Target, a glutaredoxin from Aerococcaceae: MKAILYYSDKCPDTPPFVEALKAQNIDYDSINIMASMKNLKEFLALRDQKEAFLPIKAAHQAGVPVLKWGDQFIFDLEELSDL

Starting binder, a nanobody: EVQLLESGGGEVQPGGSLRLSCAASGFTFSDYIMSWYRQAPGKQREWVSTIVRGGETYYAESVKGRFTISRDNAKNTLYLQMSSLRAEDTAVYYCAAKDGKSSSRSFLFPSKLRYWGQGTLVTVKP

Structure prediction before any mutation:
Amino acid sequence: MKAILYYSDKCPDTPPFVEALKAQNIDYDSINIMASMKNLKEFLALRDQKEAFLPIKAAHQAGVPVLKWGDQFIFDLEELSDL
Amino acid sequence: EVQLLESGGGEVQPGGSLRLSCAASGFTFSDYIMSWYRQAPGKQREWVSTIVRGGETYYAESVKGRFTISRDNAKNTLYLQMSSLRAEDTAVYYCAAKDGKSSSRSFLFPSKLRYWGQGTLVTVKP
């Protein structure tokens, strides 16, 4: 199953998250939500639709970086080592 | 009050070494993921290295093999040992702390997830 990283190139959390993905040898495609309105709308549809984002929205956070792995969403760097 | 105070910056020759420190107070240091960032004049801030609560370390490709991050939880201090320094390493270096107890599935929604230090200048000069 192919994982998808949604990220912003403006977010300081993105680089350490990417290095952790490399350390775990996780194969993924990247979507920069800042690169186009199409990418942003794709991400917002997930953010508005998926229960994993409820705490993110309540905290007024953007919700990136996040790894989508099937129906799982992984937001935390330390959780990547548990895959 | 949360406080992160960087020190150890200075001038160094190419190929030289420096050790940066970040003294932390106002939070439970061992609960935080600690990072170094840097910003050169006219450039955006760049991630350098991260050490997680369990001690695992991550590095930007540009510094791998030259920089070593470490932490001393007993002293509430984060370190960056820099070696083989190059002109491109010239920047203000910032300590950053992120609460490691935050989770995407938690009802705990602290708005204060990340703190920054004031920075320490590292200059690599011929």

The site is largely helical and mixes acidic residues with nonpolar patches. The nanobody's framework lies against target Pro12, Pro15, Pro16 and Glu19, its CDR1 and CDR2 loops meet target Glu78, and CDR3 reaches target Asp13, Gln61 and Phe75. Numbering runs sequentially along each chain and follows no antibody scheme.

All structures and binding outcomes here are computed, not measured. Each trial makes its swaps in the running best, initially the starting binder.

## Trial 1: Phe109Arg/Leu113Phe

Does Phe109Arg/Leu113Phe make the binder stick better? No, predicted binding is far worse. In CDR3, Leu113 rests against target Gln61, while Phe109 has no steady partner. The variant cannot be placed reliably on the target, so its contacts are unknown and either swap could be responsible.

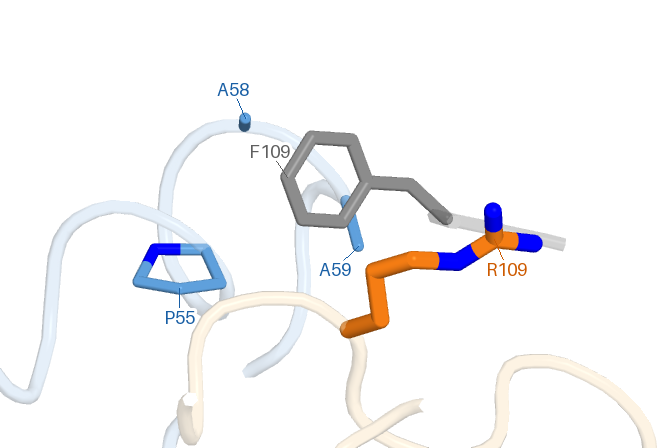
Phe109Arg overlaid on the earlier pose near target Pro55, Ala58 and Ala59, with the old side chain gray, the new orange and target residues blue. The close-ups each come from a single predicted structure, whose polar contacts are dashed; some don't hold up in repeat predictions, and the text doesn't count them.

## Trial 2: Lys98His

With Lys98His, would the complex be more or less stable? Far less stable, by prediction. Lys98 in CDR3 forms a salt bridge with target Asp13. The histidine ring may fit this spot poorly, but without a dependable pose the cost cannot be pinned on losing the bridge.

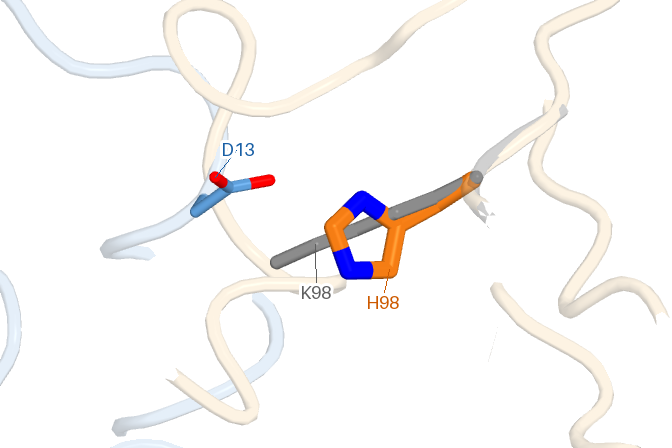
Lys98His overlaid on the earlier pose beside target Asp13.

## Trial 3: Arg53Gly/Gly54Val

Is binding lost with Arg53Gly/Gly54Val? Yes, predicted binding declines sharply. Arg53 in CDR2 holds target Glu78 through a salt bridge and a backbone hydrogen bond, while Gly54 only grazes it. Removing the arginine side chain plausibly hurts, though valine may also strain the loop.

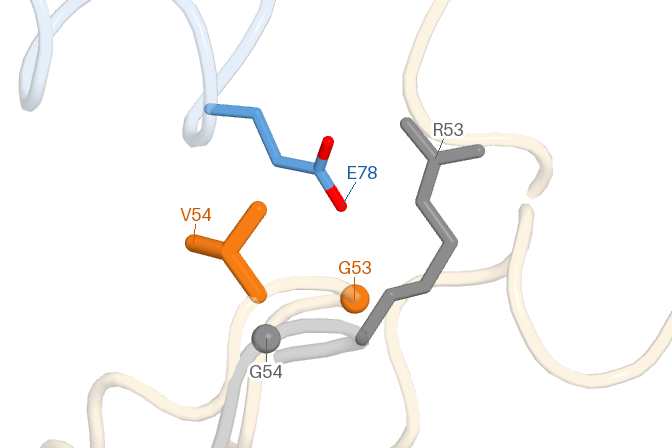
Arg53Gly/Gly54Val beside target Glu78.

## Trial 4: Ile33Val/Val52Tyr

Does Ile33Val/Val52Tyr tend to improve or spoil binding? It is predicted to spoil it badly. Binder Ile33 and Val52 both sit against target Glu78. Shrinking one while greatly enlarging the other may upset that fit, although the new contacts are uncertain.

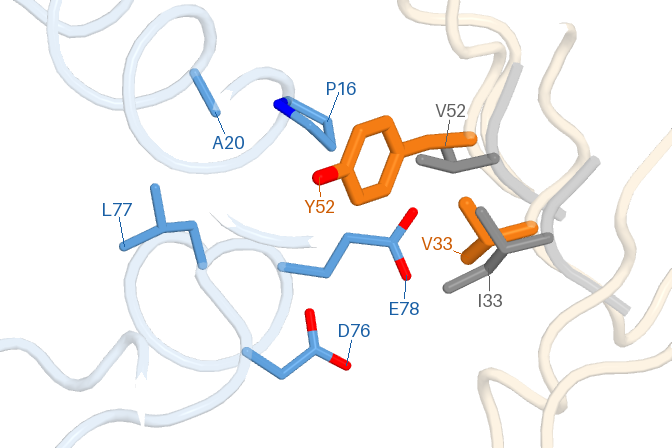
Ile33Val/Val52Tyr with target Pro16, Ala20, Asp76, Leu77 and Glu78.

## Trial 5: Gly54Ser/Arg114Lys

Does the binder hold on better with Gly54Ser/Arg114Lys? No, computed binding is much weaker. Binder Gly54 skims target Glu78, and binder Arg114 forms a salt bridge with target Asp13. Lysine keeps the charge but lacks arginine's reach and forked tip, which may matter, though the serine's effect cannot be separated out.

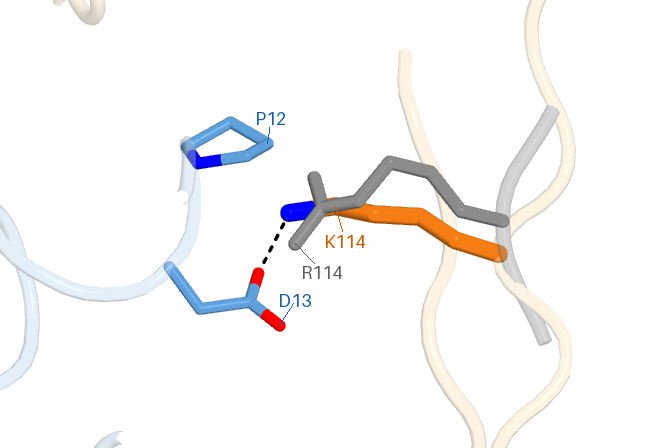
Arg114Lys beside target Pro12 and Asp13.

## Trial 6: Val52Asn/Ser104Trp

Would Val52Asn/Ser104Trp leave the complex more or less stable? Much less stable, as modelled. Binder Val52 leans on target Glu78, and binder Ser104 on target Phe75. No clear pose emerges, but asparagine may be too polar for the first contact, or tryptophan too bulky for the second.

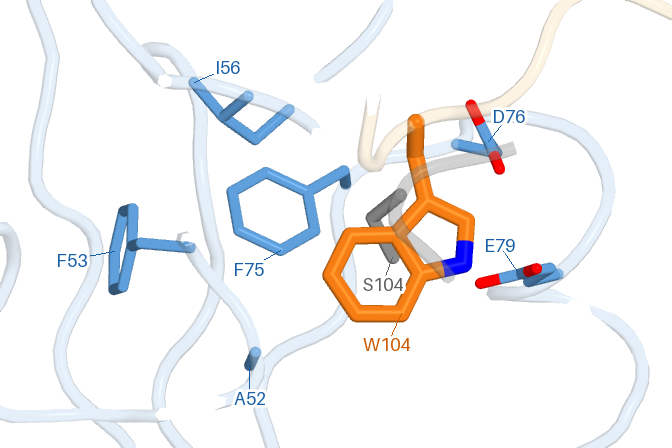
Ser104Trp overlaid on the earlier pose near target Ile56, Phe75 and Asp76.

## Trial 7: Arg105Asn/Leu113Phe

Does Arg105Asn/Leu113Phe cost binding? Yes, the predicted loss is large. Arg105 in CDR3 only brushes target Ala52 and Pro55. Leu113Phe also appears in trial 1, hinting that a ring fits poorly against target Gln61, but neither trial isolates it.

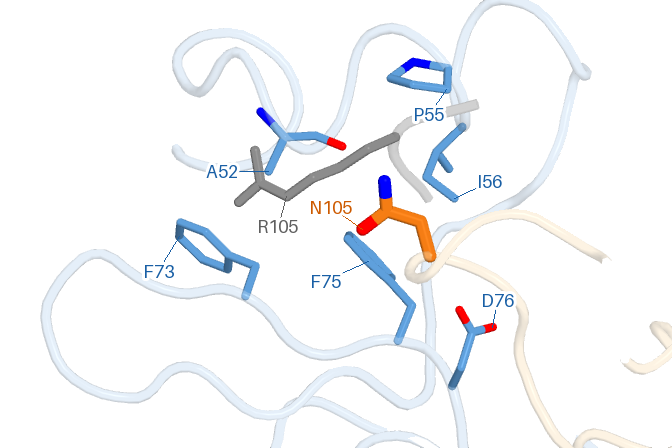
Arg105Asn overlaid on the earlier pose near target Ala52, Pro55 and Ile56.

## Trial 8: Arg105Phe

Does Arg105Phe help or harm binding? It harms predicted binding. The light touch of binder Arg105 on target Ala52 and Pro55 does not explain this, and the variant has no trustworthy placement. Positive charge may help at a distance from the acidic site.

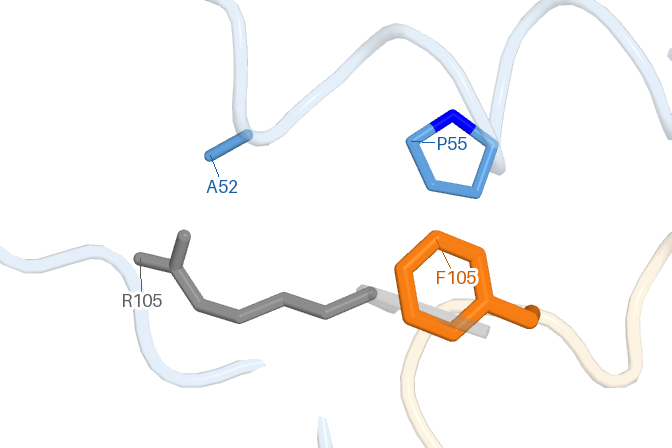
Arg105Phe overlaid on the earlier pose near target Ala52 and Pro55.

## Trial 9: Arg53Lys/Phe109Tyr

Does Arg53Lys/Phe109Tyr tighten the binder's grip? No, it is expected to loosen it. Because binder Phe109 has no lasting contact, suspicion falls on the salt bridge from Arg53 to target Glu78. Lysine may supply the charge without the geometry, although the tyrosine cannot be ruled out.

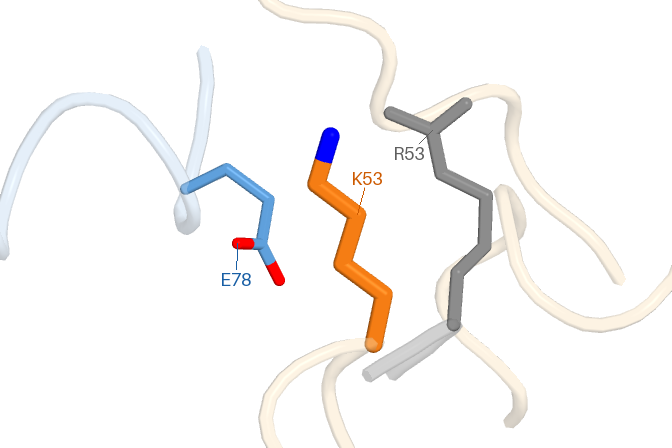
Arg53Lys beside target Glu78.

## Trial 10: Tyr58Gln/Ser104Asp

If Tyr58Gln/Ser104Asp goes in, is the complex more or less stable? It is predicted to be far less stable. Tyr58 in CDR2 covers target Glu19 and Ala20, and binder Ser104 meets target Phe75. Glutamine probably offers less packing surface, while aspartate may be repelled by nearby target acids.

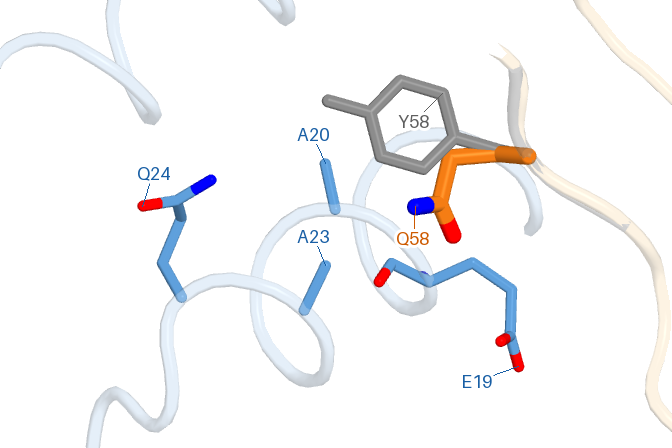
Tyr58Gln overlaid on the earlier pose near target Glu19, Ala20, Ala23 and Gln24.

## Trial 11: Arg53His/Ser103His

Is binding lost with Arg53His/Ser103His? Yes, computed binding falls steeply. Binder Ser103 hardly reaches target Asp76, so position 53 is the likelier cause. Short and mostly neutral, histidine would struggle to replace arginine's salt bridge to target Glu78. The starting binder remains the running best.

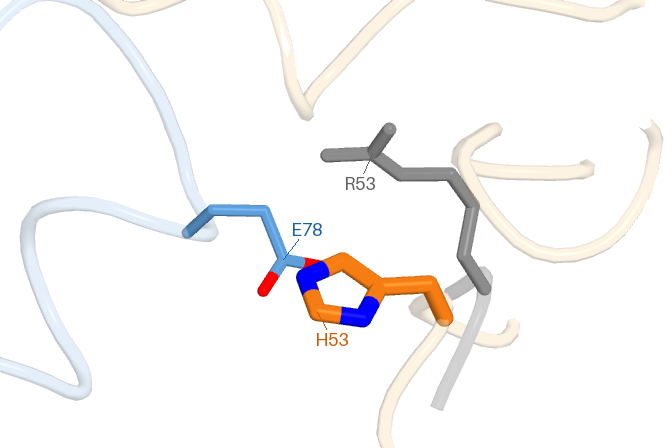
Arg53His beside target Glu78.

## Trial 12: Gly100Arg/Lys101Arg

Does Gly100Arg/Lys101Arg tend to improve or spoil binding? It improves predicted binding greatly, and both swaps enter the running best. Beforehand, binder Gly100 grazes target Glu78 and Lys101 has no steady partner. Afterwards, both CDR3 arginines lightly touch target Asp76. Such faint contacts do not explain the gain, though added positive charge plausibly suits this acidic stretch.

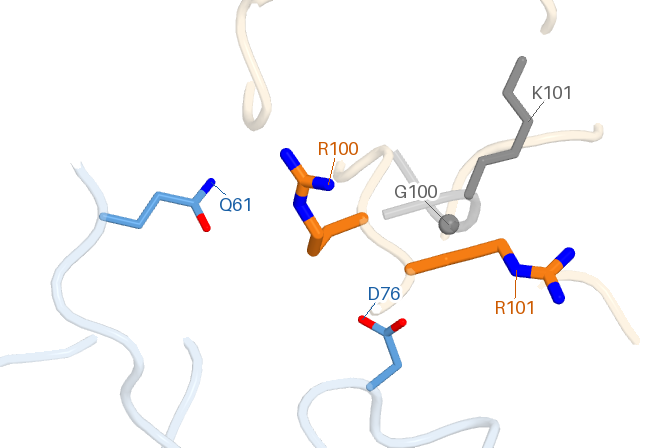
Gly100Arg/Lys101Arg near target Gln61 and Asp76, with the old binder overlaid on the new pose.

## Trial 13: Tyr58Leu

Does Tyr58Leu make the binder stick better? No, modelled binding is worse, so tyrosine stays. Binder Tyr58 now spans target Glu19, Ala20 and Ala23, whereas leucine misses Ala23. The longer, flat side chain seems to cover this helix better.

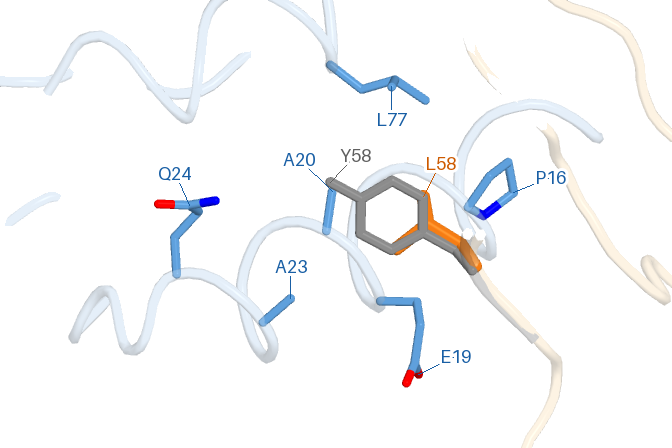
Tyr58Leu with target Glu19, Ala20, Ala23 and Leu77.

## Trial 14: Gly54Arg/Ser102Tyr

Would Gly54Arg/Ser102Tyr make the complex more or less stable? More stable, by prediction, and this becomes the running best. Where glycine merely skims target Glu78, binder Arg54 lies against it and forms hydrogen bonds involving both backbones. It also makes salt bridges to target Glu78 and Asp82 and a hydrogen bond to Ser81.

Binder position 102 trades a faint touch on target Asp76 for packing against Pro55, Ile56 and Phe75, a nonpolar patch suited to a ring. Either swap or both may drive the gain, which comes despite binder Ile33 losing its contact with target Glu78.

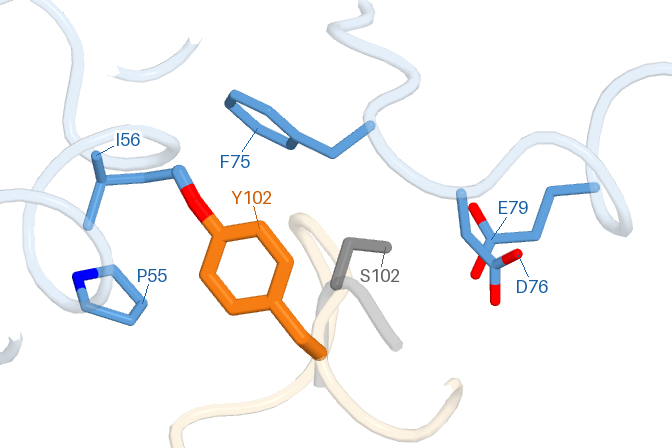
Ser102Tyr with target Pro55, Ile56, Phe75, Asp76 and Glu79.

## Trial 15: Arg53Tyr/Tyr102Ile

Does Arg53Tyr/Tyr102Ile cost binding? Yes, predicted binding drops heavily, and the running best stands. Binder Arg53 rests on target Glu78 and hydrogen bonds to it through the backbone, while binder Tyr102 covers target Pro55, Ile56 and Phe75. The variant's pose is unresolved, but losing the charge at 53 or the ring at 102 could each hurt.

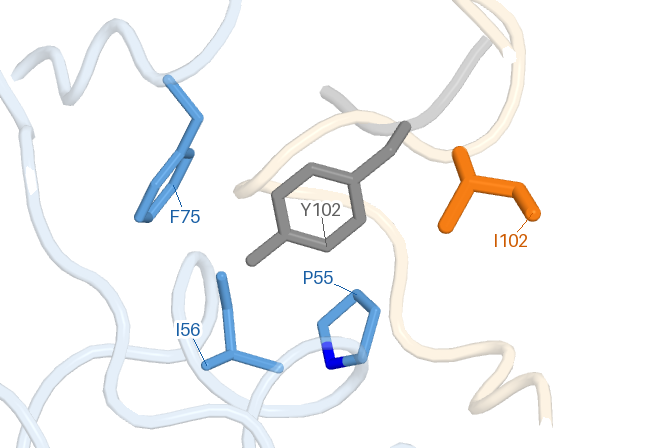
Tyr102Ile overlaid on the earlier pose near target Pro55, Ile56 and Phe75.

## Trial 16: Lys98Thr

Does Lys98Thr help or harm binding? It helps predicted binding and is carried forward. Threonine gives up lysine's packing and salt bridge with target Asp13, scarcely touching it. Elsewhere, binder Ile33 gains contact with target Leu77 and binder Arg53 a salt bridge to target Asp76, though binder Asp99 brings a like charge near that same acid.

The small side chain may let the loops settle more favorably. Histidine fares very differently in trial 2, suggesting that shape, or the swaps adopted since, matters more than this salt bridge.

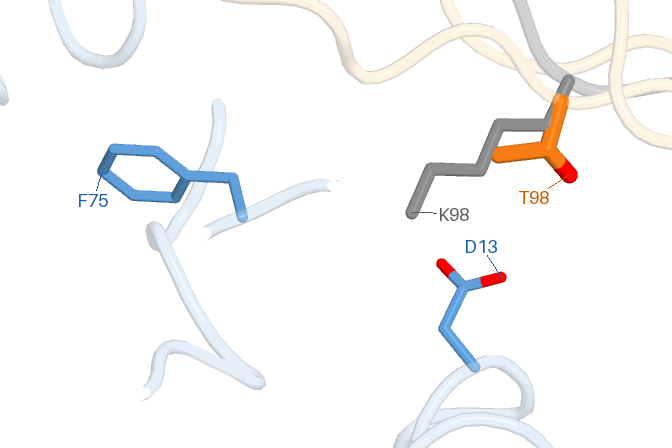
Lys98Thr with target Asp13 and Phe75.

## The resulting design

The overall best carries Gly54Arg/Lys98Thr/Gly100Arg/Lys101Arg/Ser102Tyr and is predicted to bind far better than the start, with a confidently modelled interface.

Its sequence: EVQLLESGGGEVQPGGSLRLSCAASGFTFSDYIMSWYRQAPGKQREWVSTIVRRGETYYAESVKGRFTISRDNAKNTLYLQMSSLRAEDTAVYYCAATDRRYSSRSFLFPSKLRYWGQGTLVTVKP

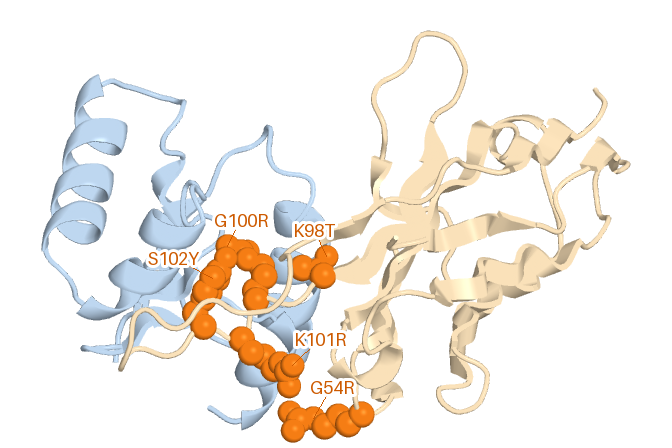
The whole final complex, with the target pale blue, the binder pale orange and side chains that differ from the start as orange spheres.

The predictions favor arginines facing the target's acidic Asp76, Glu78 and Asp82. Binder Arg53 and Arg54 supply the salt bridges there. Arg100, introduced together with Arg101, ends up lying against target Phe75 and Asp76 and hydrogen bonding to the backbone of target Val64, Pro65 and Phe75. Tyrosine is favored at binder position 58, along the target helix bearing Ala20 and Ala23, and at 102, over the nonpolar patch. In this setting, a small threonine is preferred at 98.

Unchanged binder residues carry much of the rest. Tyr37, Trp47 and Trp116 set rings against target prolines, Ile33 and Val52 meet target Leu77, Leu113 meets target Gln61, and Lys64 and Arg114 pair with target Glu19 and Asp13, respectively.

Single swaps in the binder argue against leucine at 58, histidine at 98 and phenylalanine at 105. Less certainly, because the swaps come in pairs, the predictions favor keeping Val52, Arg53, Leu113 and Arg114, and avoiding bulk or negative charge at 104.